# Editing an antibody against a dodecin domain-containing protein

The target is a dodecin domain-containing protein: MPQKTESFSSRHFSQSNPAGPGQDDVPALLRRVADSIEELGQVWIQDLVLHNEVTADGDWFSVTVYFREESE

The starting antibody Fv, numbered sequentially along each chain: VH: QVQLVQSGAEVKKPGASVKVSCKASGYTFTDHFMNWVRQAPGQGLEWMGEIYPGNGDTYYDEKFQGRVTMTRDTSISTAYMELSRLRSDDTAVYYCARYGYDGGEPSYYWGQGTTVTVSS VL: DIQMTQSPSFLSASVGDRVTITCRASQSINKYLAWYQQKPEKAPKRLIYKASSLQSGVPSRFSGSGSGTEFTLTISSLQPEDFATYYCQQYYSYPRTFGQGTKLEIK

Co-folded model of the target and the binder:
């Protein structure tokens, strides 16, 4: 039996650095993502996926956070 | 400089609907959750729900489920909250609010509020 | 839903006093607690986040403490501009919930 009900939808959000100078700064992106997760409170993090898009200006990274809320 | 500018005051009759807008500027609109909070006259703050403008994902407080719809238009950086089947106890000031961090520094921004009055 | 209960509901104090406002959660919220100040006809202003972290630009006379179920906002030396209503808010779980408020009046 699952530990929690399937009535709570899986949710996600994505963040990237602004395009242009600094778009490939993974440490800065990860700090912003960590802050965003902290603002969610007690959530179940299911996955963090780092994506790279290669542009004319170089690598452009984003992170997608998959999570579920837990209600009482 | 982050700004959240809300639409003007509304007077509605019971049974009608209201749609409040919140135009964001000074940050990447699609990167931050937008919250809606209301305050009835002389009362405390009441959280209504949130939307992630990047993908339109929403979460509503159960007490508003079926009556509230939160949407956005990313082309004009504007969030919307629509409340239907209005009744007199929906009279309140409605706020949009964005929490989070800017450049590693914690920040918060609230709209100026939109007064909605529901009376016959 | 997690209920947040503030005490006292009303507080009268003098400039220079130390005041303490308490917020109790109906279940553990770890440190996911914020404090807000609201002046009449204004949007709320966040003072404290994560129970004890001071928001940038907020005077150091404000402090927060606590974890789990009991939390305290302290103003170490009350100033005339601190007249306001104060709310705690949990952001541990959904839905987010506020305390009922504490109205602080300056003598």
């Amino acid at each position: 039996m699952p530990q929690k009900t399937e009535s709570f939808s899986s949710r996600h959000f994505s963040q990237s650095n602004p395009a242009g100078p600094g778009q490939d700064d993974v440490p800065a992106l990860l700090r912003r993502v960590a802050d965003s997760i902290e603002e969610l409170g007690q959530v179940w993090i299911q996955d963090l996926v780092l994506h790279n898009e290669v542009t004319a200006d170089g690598d452009w990274f984003s992170v997608t956070v998959y999570f579920r809320e837990e209600s009482e | 400089q982050v700004q959240l500018v809300q639409s003007g005051a509304e007077v509605k009759k019971p049974g009608a609907s209201v749609k409040v807008s919140c135009k964001a500027s000074g940050y990447t609109f699609t990167d931050h959750f937008m919250n809606w909070v209301r305050q009835a006259p002389g009362q405390g703050l009441e959280w209504m729900g949130e939307i992630y403008p990047g993908n339109g994902d929403t979460y509503y407080d159960e007490k508003f489920q079926g009556r509230v719809t939160m949407t956005r238009d990313t082309s004009i950086s504007t969030a919307y909250m629509e409340l239907s089947r209005l009744r007199s106890d929906d009279t309140a000031v409605y706020y949009c609010a964005r929490y989070g961090y800017d450049g590693g520094e914690p920040s918060y921004y609230w709209g100026q509020g939109t007064t909605v009055t529901v009376s016959s | 839903d997690i209920q947040m209960t503030q005490s006292p509901s009303f507080l009268s104090a003098s400039v220079g006093d130390r005041v303490t406002i308490t917020c109790r959660a109906s279940q553990s919220i770890n440190k996911y607690l914020a404090w807000y100040q609201q002046k009449p006809e204004k949007a709320p202003k966040r003072l404290i986040y994560k129970a004890s972290s001071l928001q940038s630009g907020v005077p150091s006379r404000f402090s927060g403490s606590g974890s789990g179920t009991e939390f305290t906002l302290t103003i170490s030396s009350l100033q005339p501009e601190d007249f306001a209503t104060y709310y705690c808010q949990q952001y541990y779980s959904y839905p987010r919930t506020f305390g009922q408020g504490t109205k602080l009046e300056i003598k």

All structures and outcomes here come from comparing computer predictions, not from measurements.

## Variant 1

Is binding preserved with heavy H32Y, heavy P106N and light Q55L? None of the original residues touches the target consistently.

Result: Preserved and improved, in the prediction, so this becomes the reference, the design that later edits build on. Heavy Tyr32 hydrogen-bonds to target Arg32, while heavy Asp31 gains contacts with target Gln15 and Ser16, and heavy Phe33 with target Phe67. A better-seated CDR-H1 loop may be responsible, though no edit is tested alone.

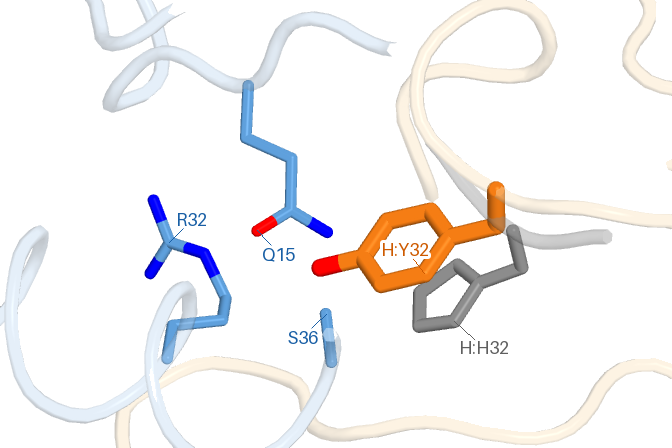
Heavy H32Y near target Gln15, Arg32 and Ser36, with the old side chain gray, the new one orange and target residues blue. In every panel, a dashed line is a polar contact in that particular model; the discussion ignores those that don't recur across predictions.

## Variant 2

Heavy Tyr52 lies against target Phe13 and hydrogen-bonds to the target's Ser14 backbone. Light Tyr32 and Tyr91 touch target Gly41 and Glu39, respectively. What would you anticipate from heavy Y52F, light Y32W and light Y91K?

Result: A predicted decline. Light Trp32 hydrogen-bonds to target Gln42, and light Lys91 forms a salt bridge with target Glu39. However, hydrogen bonds to the target backbone at Ser14, Ser16 and Gln42 disappear, which may outweigh those gains.

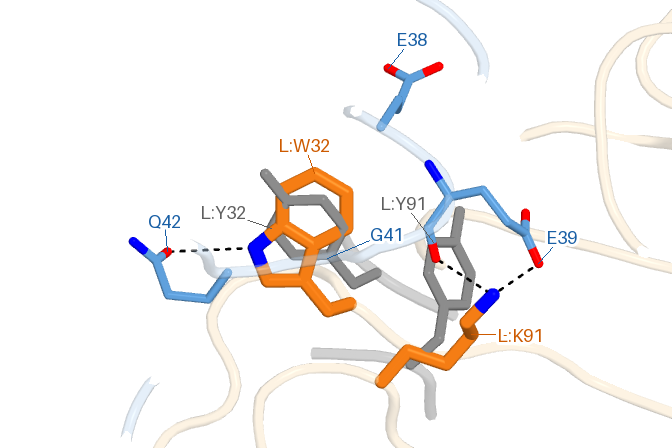
Light Y91K and Y32W near target Glu38, Glu39, Gly41 and Gln42.

## Variant 3

Heavy Tyr32 hydrogen-bonds to target Arg32, while heavy Tyr59 and light Tyr94 rest against target Glu69. Do heavy Y32R, heavy Y59K and light Y94G impair binding?

Result: Yes, predicted binding is impaired. Heavy Lys59 pairs with target Glu69 but approaches target Arg11, heavy Arg32 sits near target Arg32, and light Gly94 loses contact. Charge repulsion and lost packing probably contribute.

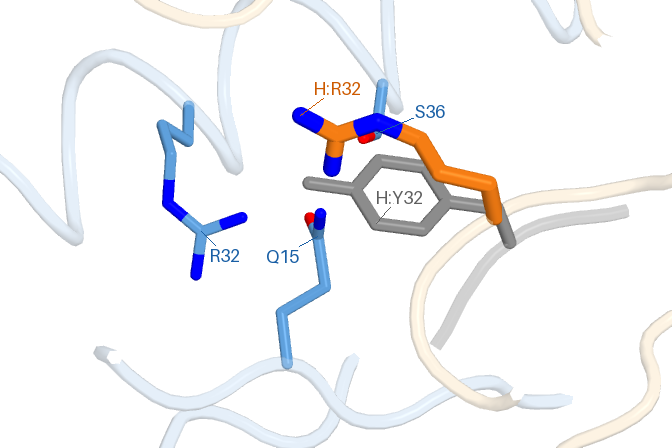
Heavy Y32R near target Gln15, Arg32 and Ser36.

## Variant 4

Heavy Tyr108 grazes target Glu39, light Tyr32 covers target Gly41, and light Arg96 hydrogen-bonds to the target backbone at Glu39 and Leu40. Do heavy Y108R, light Y32F and light R96K push affinity up or down?

Result: Sharply down, as modelled. No reliable binding arrangement emerges, so contacts cannot identify the cause.

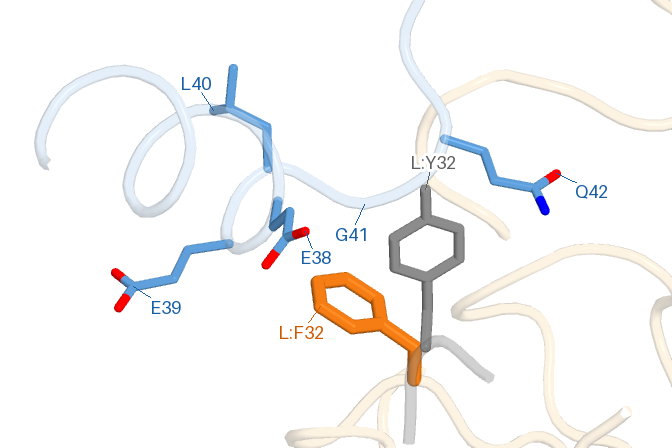
Light Y32F with target Glu38 through Gln42.

## Variant 5

Heavy Tyr52 meets target Phe13 and the target's Ser14 backbone. How does heavy Y52D look for binding?

Result: Very poor; predicted binding deteriorates greatly, and the antibody can no longer be placed with confidence. A short, charged aspartate presumably cannot replace an aromatic ring against a phenylalanine.

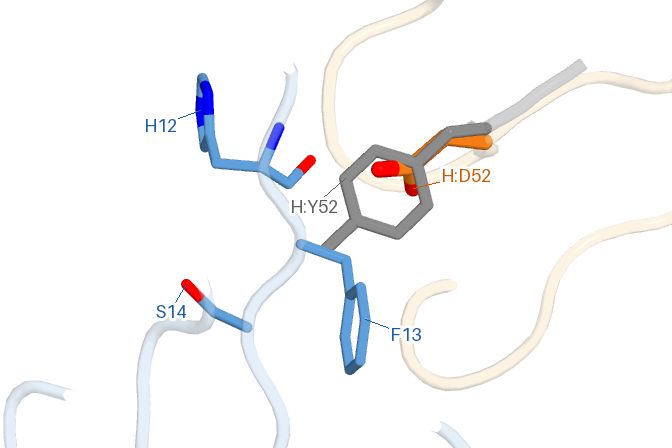
Heavy Y52D with target His12, Phe13 and Ser14.

## Variant 6

Heavy Asp57 and light Lys50 form salt bridges with target Arg11 and Glu38, respectively, and heavy Tyr101 touches target Asp35. Is binding preserved with heavy D57N, heavy Y101T and light K50H?

Result: No, it is predicted to fall. Each position keeps its partner, and heavy Asn57 hydrogen-bonds to target Arg11, but both salt bridges vanish, a plausible cause.

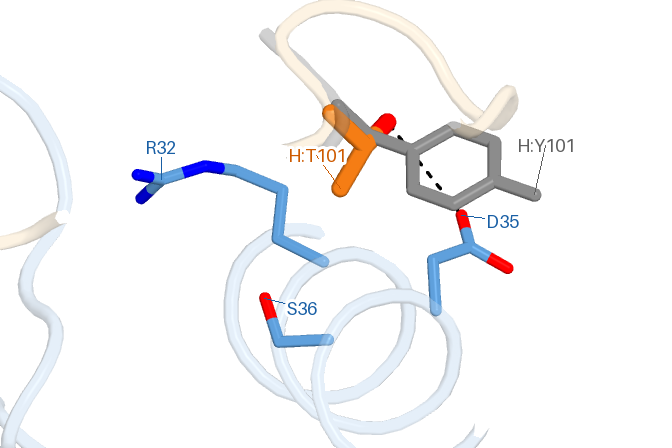
Heavy Y101T near target Arg32, Asp35 and Ser36.

## Variant 7

Heavy Phe33 nestles against target Phe13, Leu40 and Phe67. If you tried heavy F33V, what would you expect?

Result: A decline in computed binding. Valine makes no lasting contact, and heavy Tyr52 loses its bond to target Ser14. Though hydrophobic, valine seems too short to reach this patch.

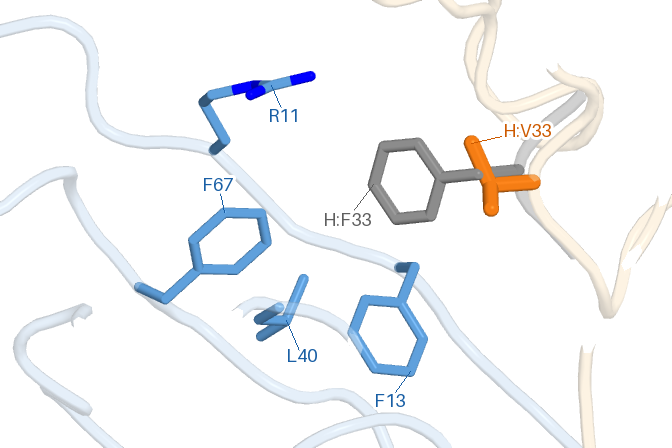
Heavy F33V near target Arg11, Phe13, Leu40 and Phe67.

## Variant 8

Heavy Phe33 covers that same patch, heavy Glu50 pairs with target Arg11, and light Tyr92 holds target Gln42 through packing and a backbone hydrogen bond. Do heavy F33W, heavy E50D and light Y92S impair binding?

Result: Yes, modelled binding suffers. Heavy Trp33 retains only target Leu40, heavy Asp50 hardly reaches target Arg11, and light Ser92 keeps just the backbone bond. Side-chain size appears to matter even where the chemistry is conserved.

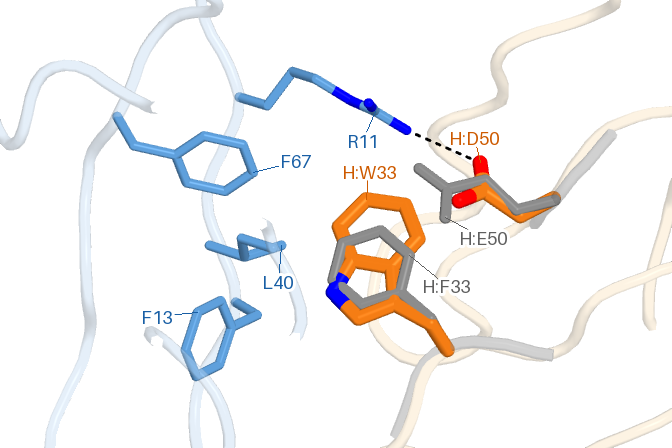
Heavy F33W and E50D near target Arg11, Phe13, Leu40 and Phe67.

## Variant 9

Heavy Glu105, in CDR-H3, has no consistent target partner. Does heavy E105K move affinity up or down?

Result: Up, by prediction, making this the new reference. The lysine has no consistent partner either, but heavy Tyr99 now meets target Asp35, and heavy Tyr101 meets target Arg32. Reversing the charge may ease the loop's approach to the target helix carrying the acidic Asp35, Glu38 and Glu39.

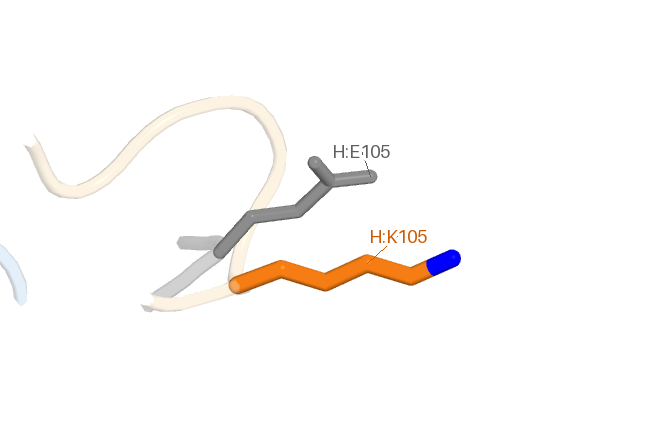
Heavy E105K, with no target residue near enough to show.

## Variant 10

Heavy Tyr32 now only brushes target Gln15, Arg32 and Ser36. Heavy Tyr99 hydrogen-bonds to the target's Asp35 backbone and, like light Tyr91, touches target Glu39. How do heavy Y32V, heavy Y99F and light Y91M look?

Result: Poor; predicted binding deteriorates. Heavy Phe99 keeps its packing without the hydrogen bond, heavy Val32 loses touch, and light Met91 only skims the surface. Heavy Asp31 also loses its bonds to target Gln15 and Ser16, so several losses may add up.

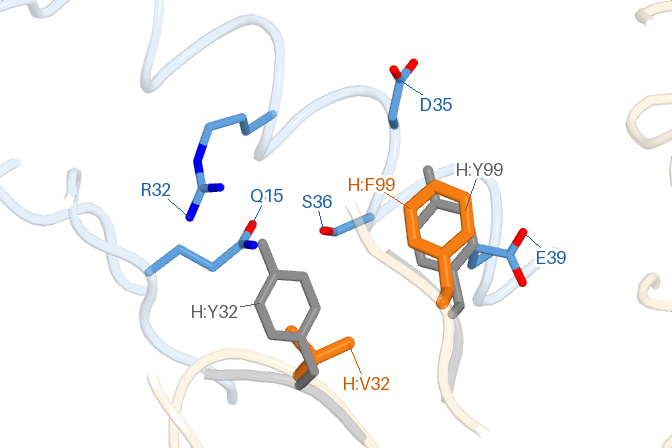
Heavy Y99F and Y32V near target Gln15, Arg32, Asp35, Ser36 and Glu39.

## Variant 11

Heavy Asn55 hydrogen-bonds to target His12, heavy Asn106 grazes target Asp35, and light Tyr32 covers target Gly41. Is binding preserved with heavy N55D, heavy N106R and light Y32W?

Result: Yes, essentially preserved in the prediction, and the reference stays. Heavy Arg106 forms salt bridges with target Asp35, Glu38 and Glu39, and light Trp32 bonds to target Gln42, but heavy Asp55 loses the bond to target His12. Gains and losses may cancel.

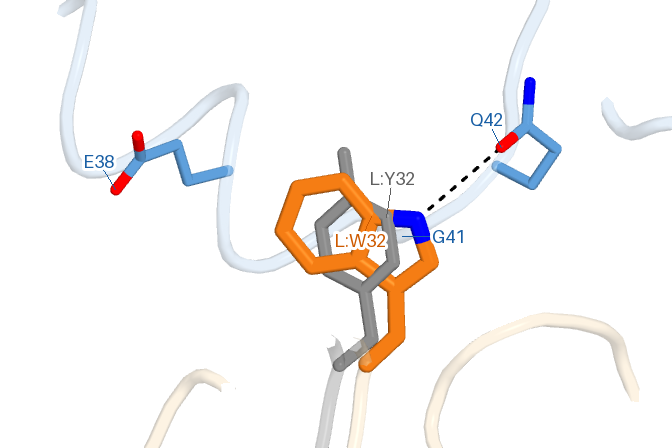
Light Y32W near target Glu38, Gly41 and Gln42.

## Variant 12

Heavy Glu50 pairs with target Arg11, heavy Tyr59 touches target Glu69, and light Tyr92 holds target Gln42. What would you anticipate from heavy E50R, heavy Y59D and light Y92Q?

Result: A predicted decline. Heavy Arg50 pairs with target Glu69 and heavy Asp59 with target Arg11, but each also approaches the like-charged member of that target pair, probably offsetting the attraction. Light Gln92 keeps the backbone bond but loses the packing.

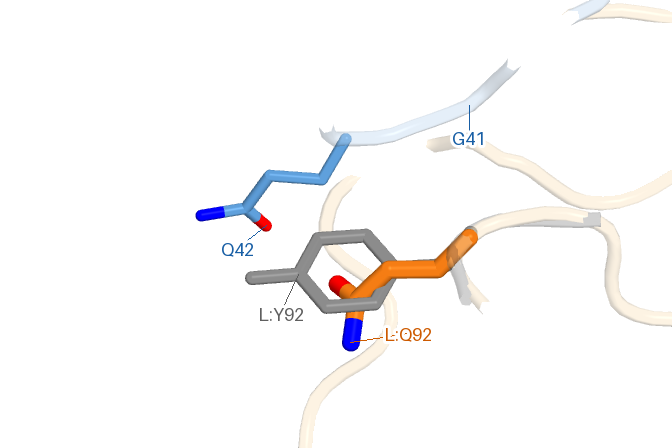
Light Y92Q near target Gly41 and Gln42.

## Variant 13

Heavy Tyr32 brushes the target, heavy Asn55 bonds to target His12, and heavy Tyr99 to the target's Asp35 backbone. Do heavy Y32A, N55P and Y99F impair binding?

Result: Yes, severely, as modelled. Heavy Pro55 and Phe99 touch their partners without hydrogen bonds, and heavy Ala32 loses contact. Heavy Phe33 leaves target Phe13 and Phe67, suggesting that the edits disturb the hydrophobic patch.

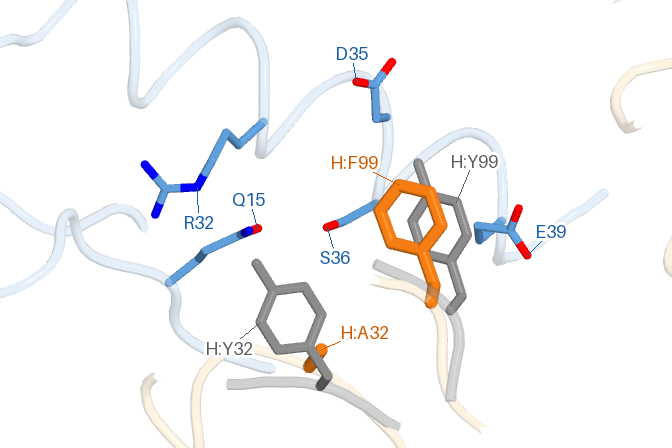
Heavy Y99F and Y32A near target Gln15, Arg32, Asp35, Ser36 and Glu39.

## Variant 14

Heavy Asp31 hydrogen-bonds to target Gln15 and Ser16, heavy Asn55 bonds to target His12, and light Tyr94 touches target Glu69. Do heavy D31Q, heavy N55L and light Y94K push affinity up or down?

Result: Up, by prediction, and this becomes the reference. Heavy Gln31 adds a hydrogen bond to target Ser16, heavy Leu55 rests on target His12, and light Lys94 forms a salt bridge with target Glu69. Together these seem to outweigh that lysine's closeness to target Arg11 and the lost bridge between light Lys50 and target Glu38.

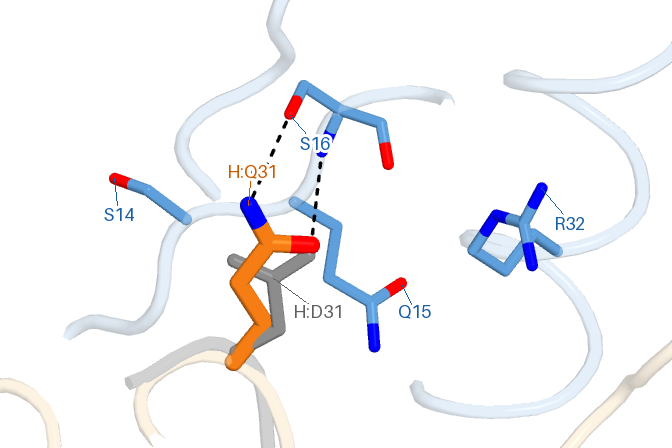
Heavy D31Q near target Ser14, Gln15, Ser16 and Arg32.

## Variant 15

Heavy Tyr32 again bonds to target Arg32, light Tyr32 spans target Glu38, Gly41 and Gln42, and light Arg96 grips the target backbone at Glu39 and Leu40. How do heavy Y32V, light Y32Q and light R96L look?

Result: Very poor; computed binding drops steeply. The antibody shifts, and heavy Val32 and light Leu96 lose contact, although light Gln32 bonds to the target's Glu38 backbone. Losing the arginine's hold on the helix end may contribute.

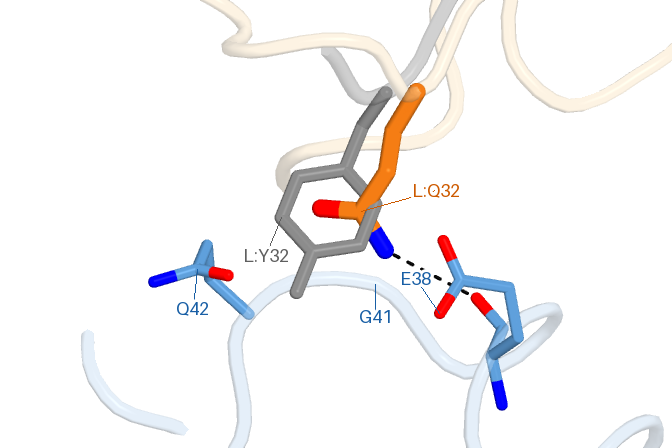
Light Y32Q near target Glu38, Gly41 and Gln42.

## The final design

Variant 14 is the best overall, with a confidently modelled interface and far better predicted binding than the start. It carries heavy D31Q, H32Y, N55L, E105K and P106N, plus light Q55L and Y94K.

Its sequence: VH: QVQLVQSGAEVKKPGASVKVSCKASGYTFTQYFMNWVRQAPGQGLEWMGEIYPGLGDTYYDEKFQGRVTMTRDTSISTAYMELSRLRSDDTAVYYCARYGYDGGKNSYYWGQGTTVTVSS VL: DIQMTQSPSFLSASVGDRVTITCRASQSINKYLAWYQQKPEKAPKRLIYKASSLLSGVPSRFSGSGSGTEFTLTISSLQPEDFATYYCQQYYSKPRTFGQGTKLEIK

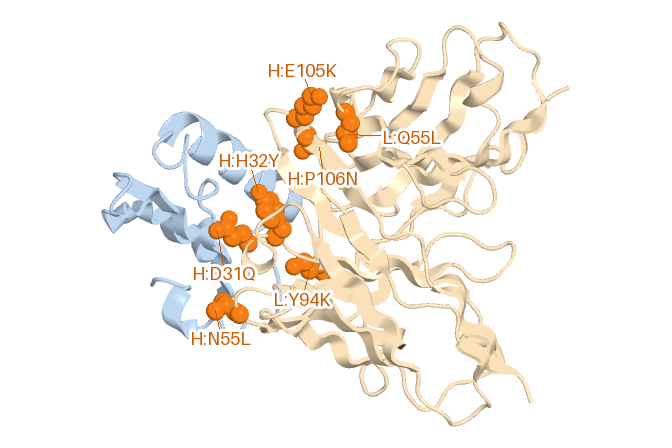
The final complex, with the target pale blue, the binder pale orange and side chains changed from the start as orange spheres.

## What this target wants

The predictions most clearly favor aromatic rings around target Phe13: heavy Tyr52, and heavy Phe33, which also reaches target Leu40 and Phe67. They also prefer lysine to glutamate at heavy 105. Single edits support all three preferences.

Evidence from combined edits is less certain. It favors acidic heavy Glu50 and Asp57 facing target Arg11, light Lys94 facing target Glu69, and nonpolar heavy Leu55 on target His12. Heavy Gln31 and Tyr32 supply hydrogen bonds, while tyrosines at heavy 99 and 101 and light 32, 91 and 92 line the target helix and the following loop. Light Arg96 looks worth keeping, since both variants that replace it fare far worse.

The predictions argue against shrinking the key aromatics, giving up hydrogen bonds to the target backbone, and placing a positive charge beside target Arg32. New salt bridges do not reliably make up for contacts lost elsewhere.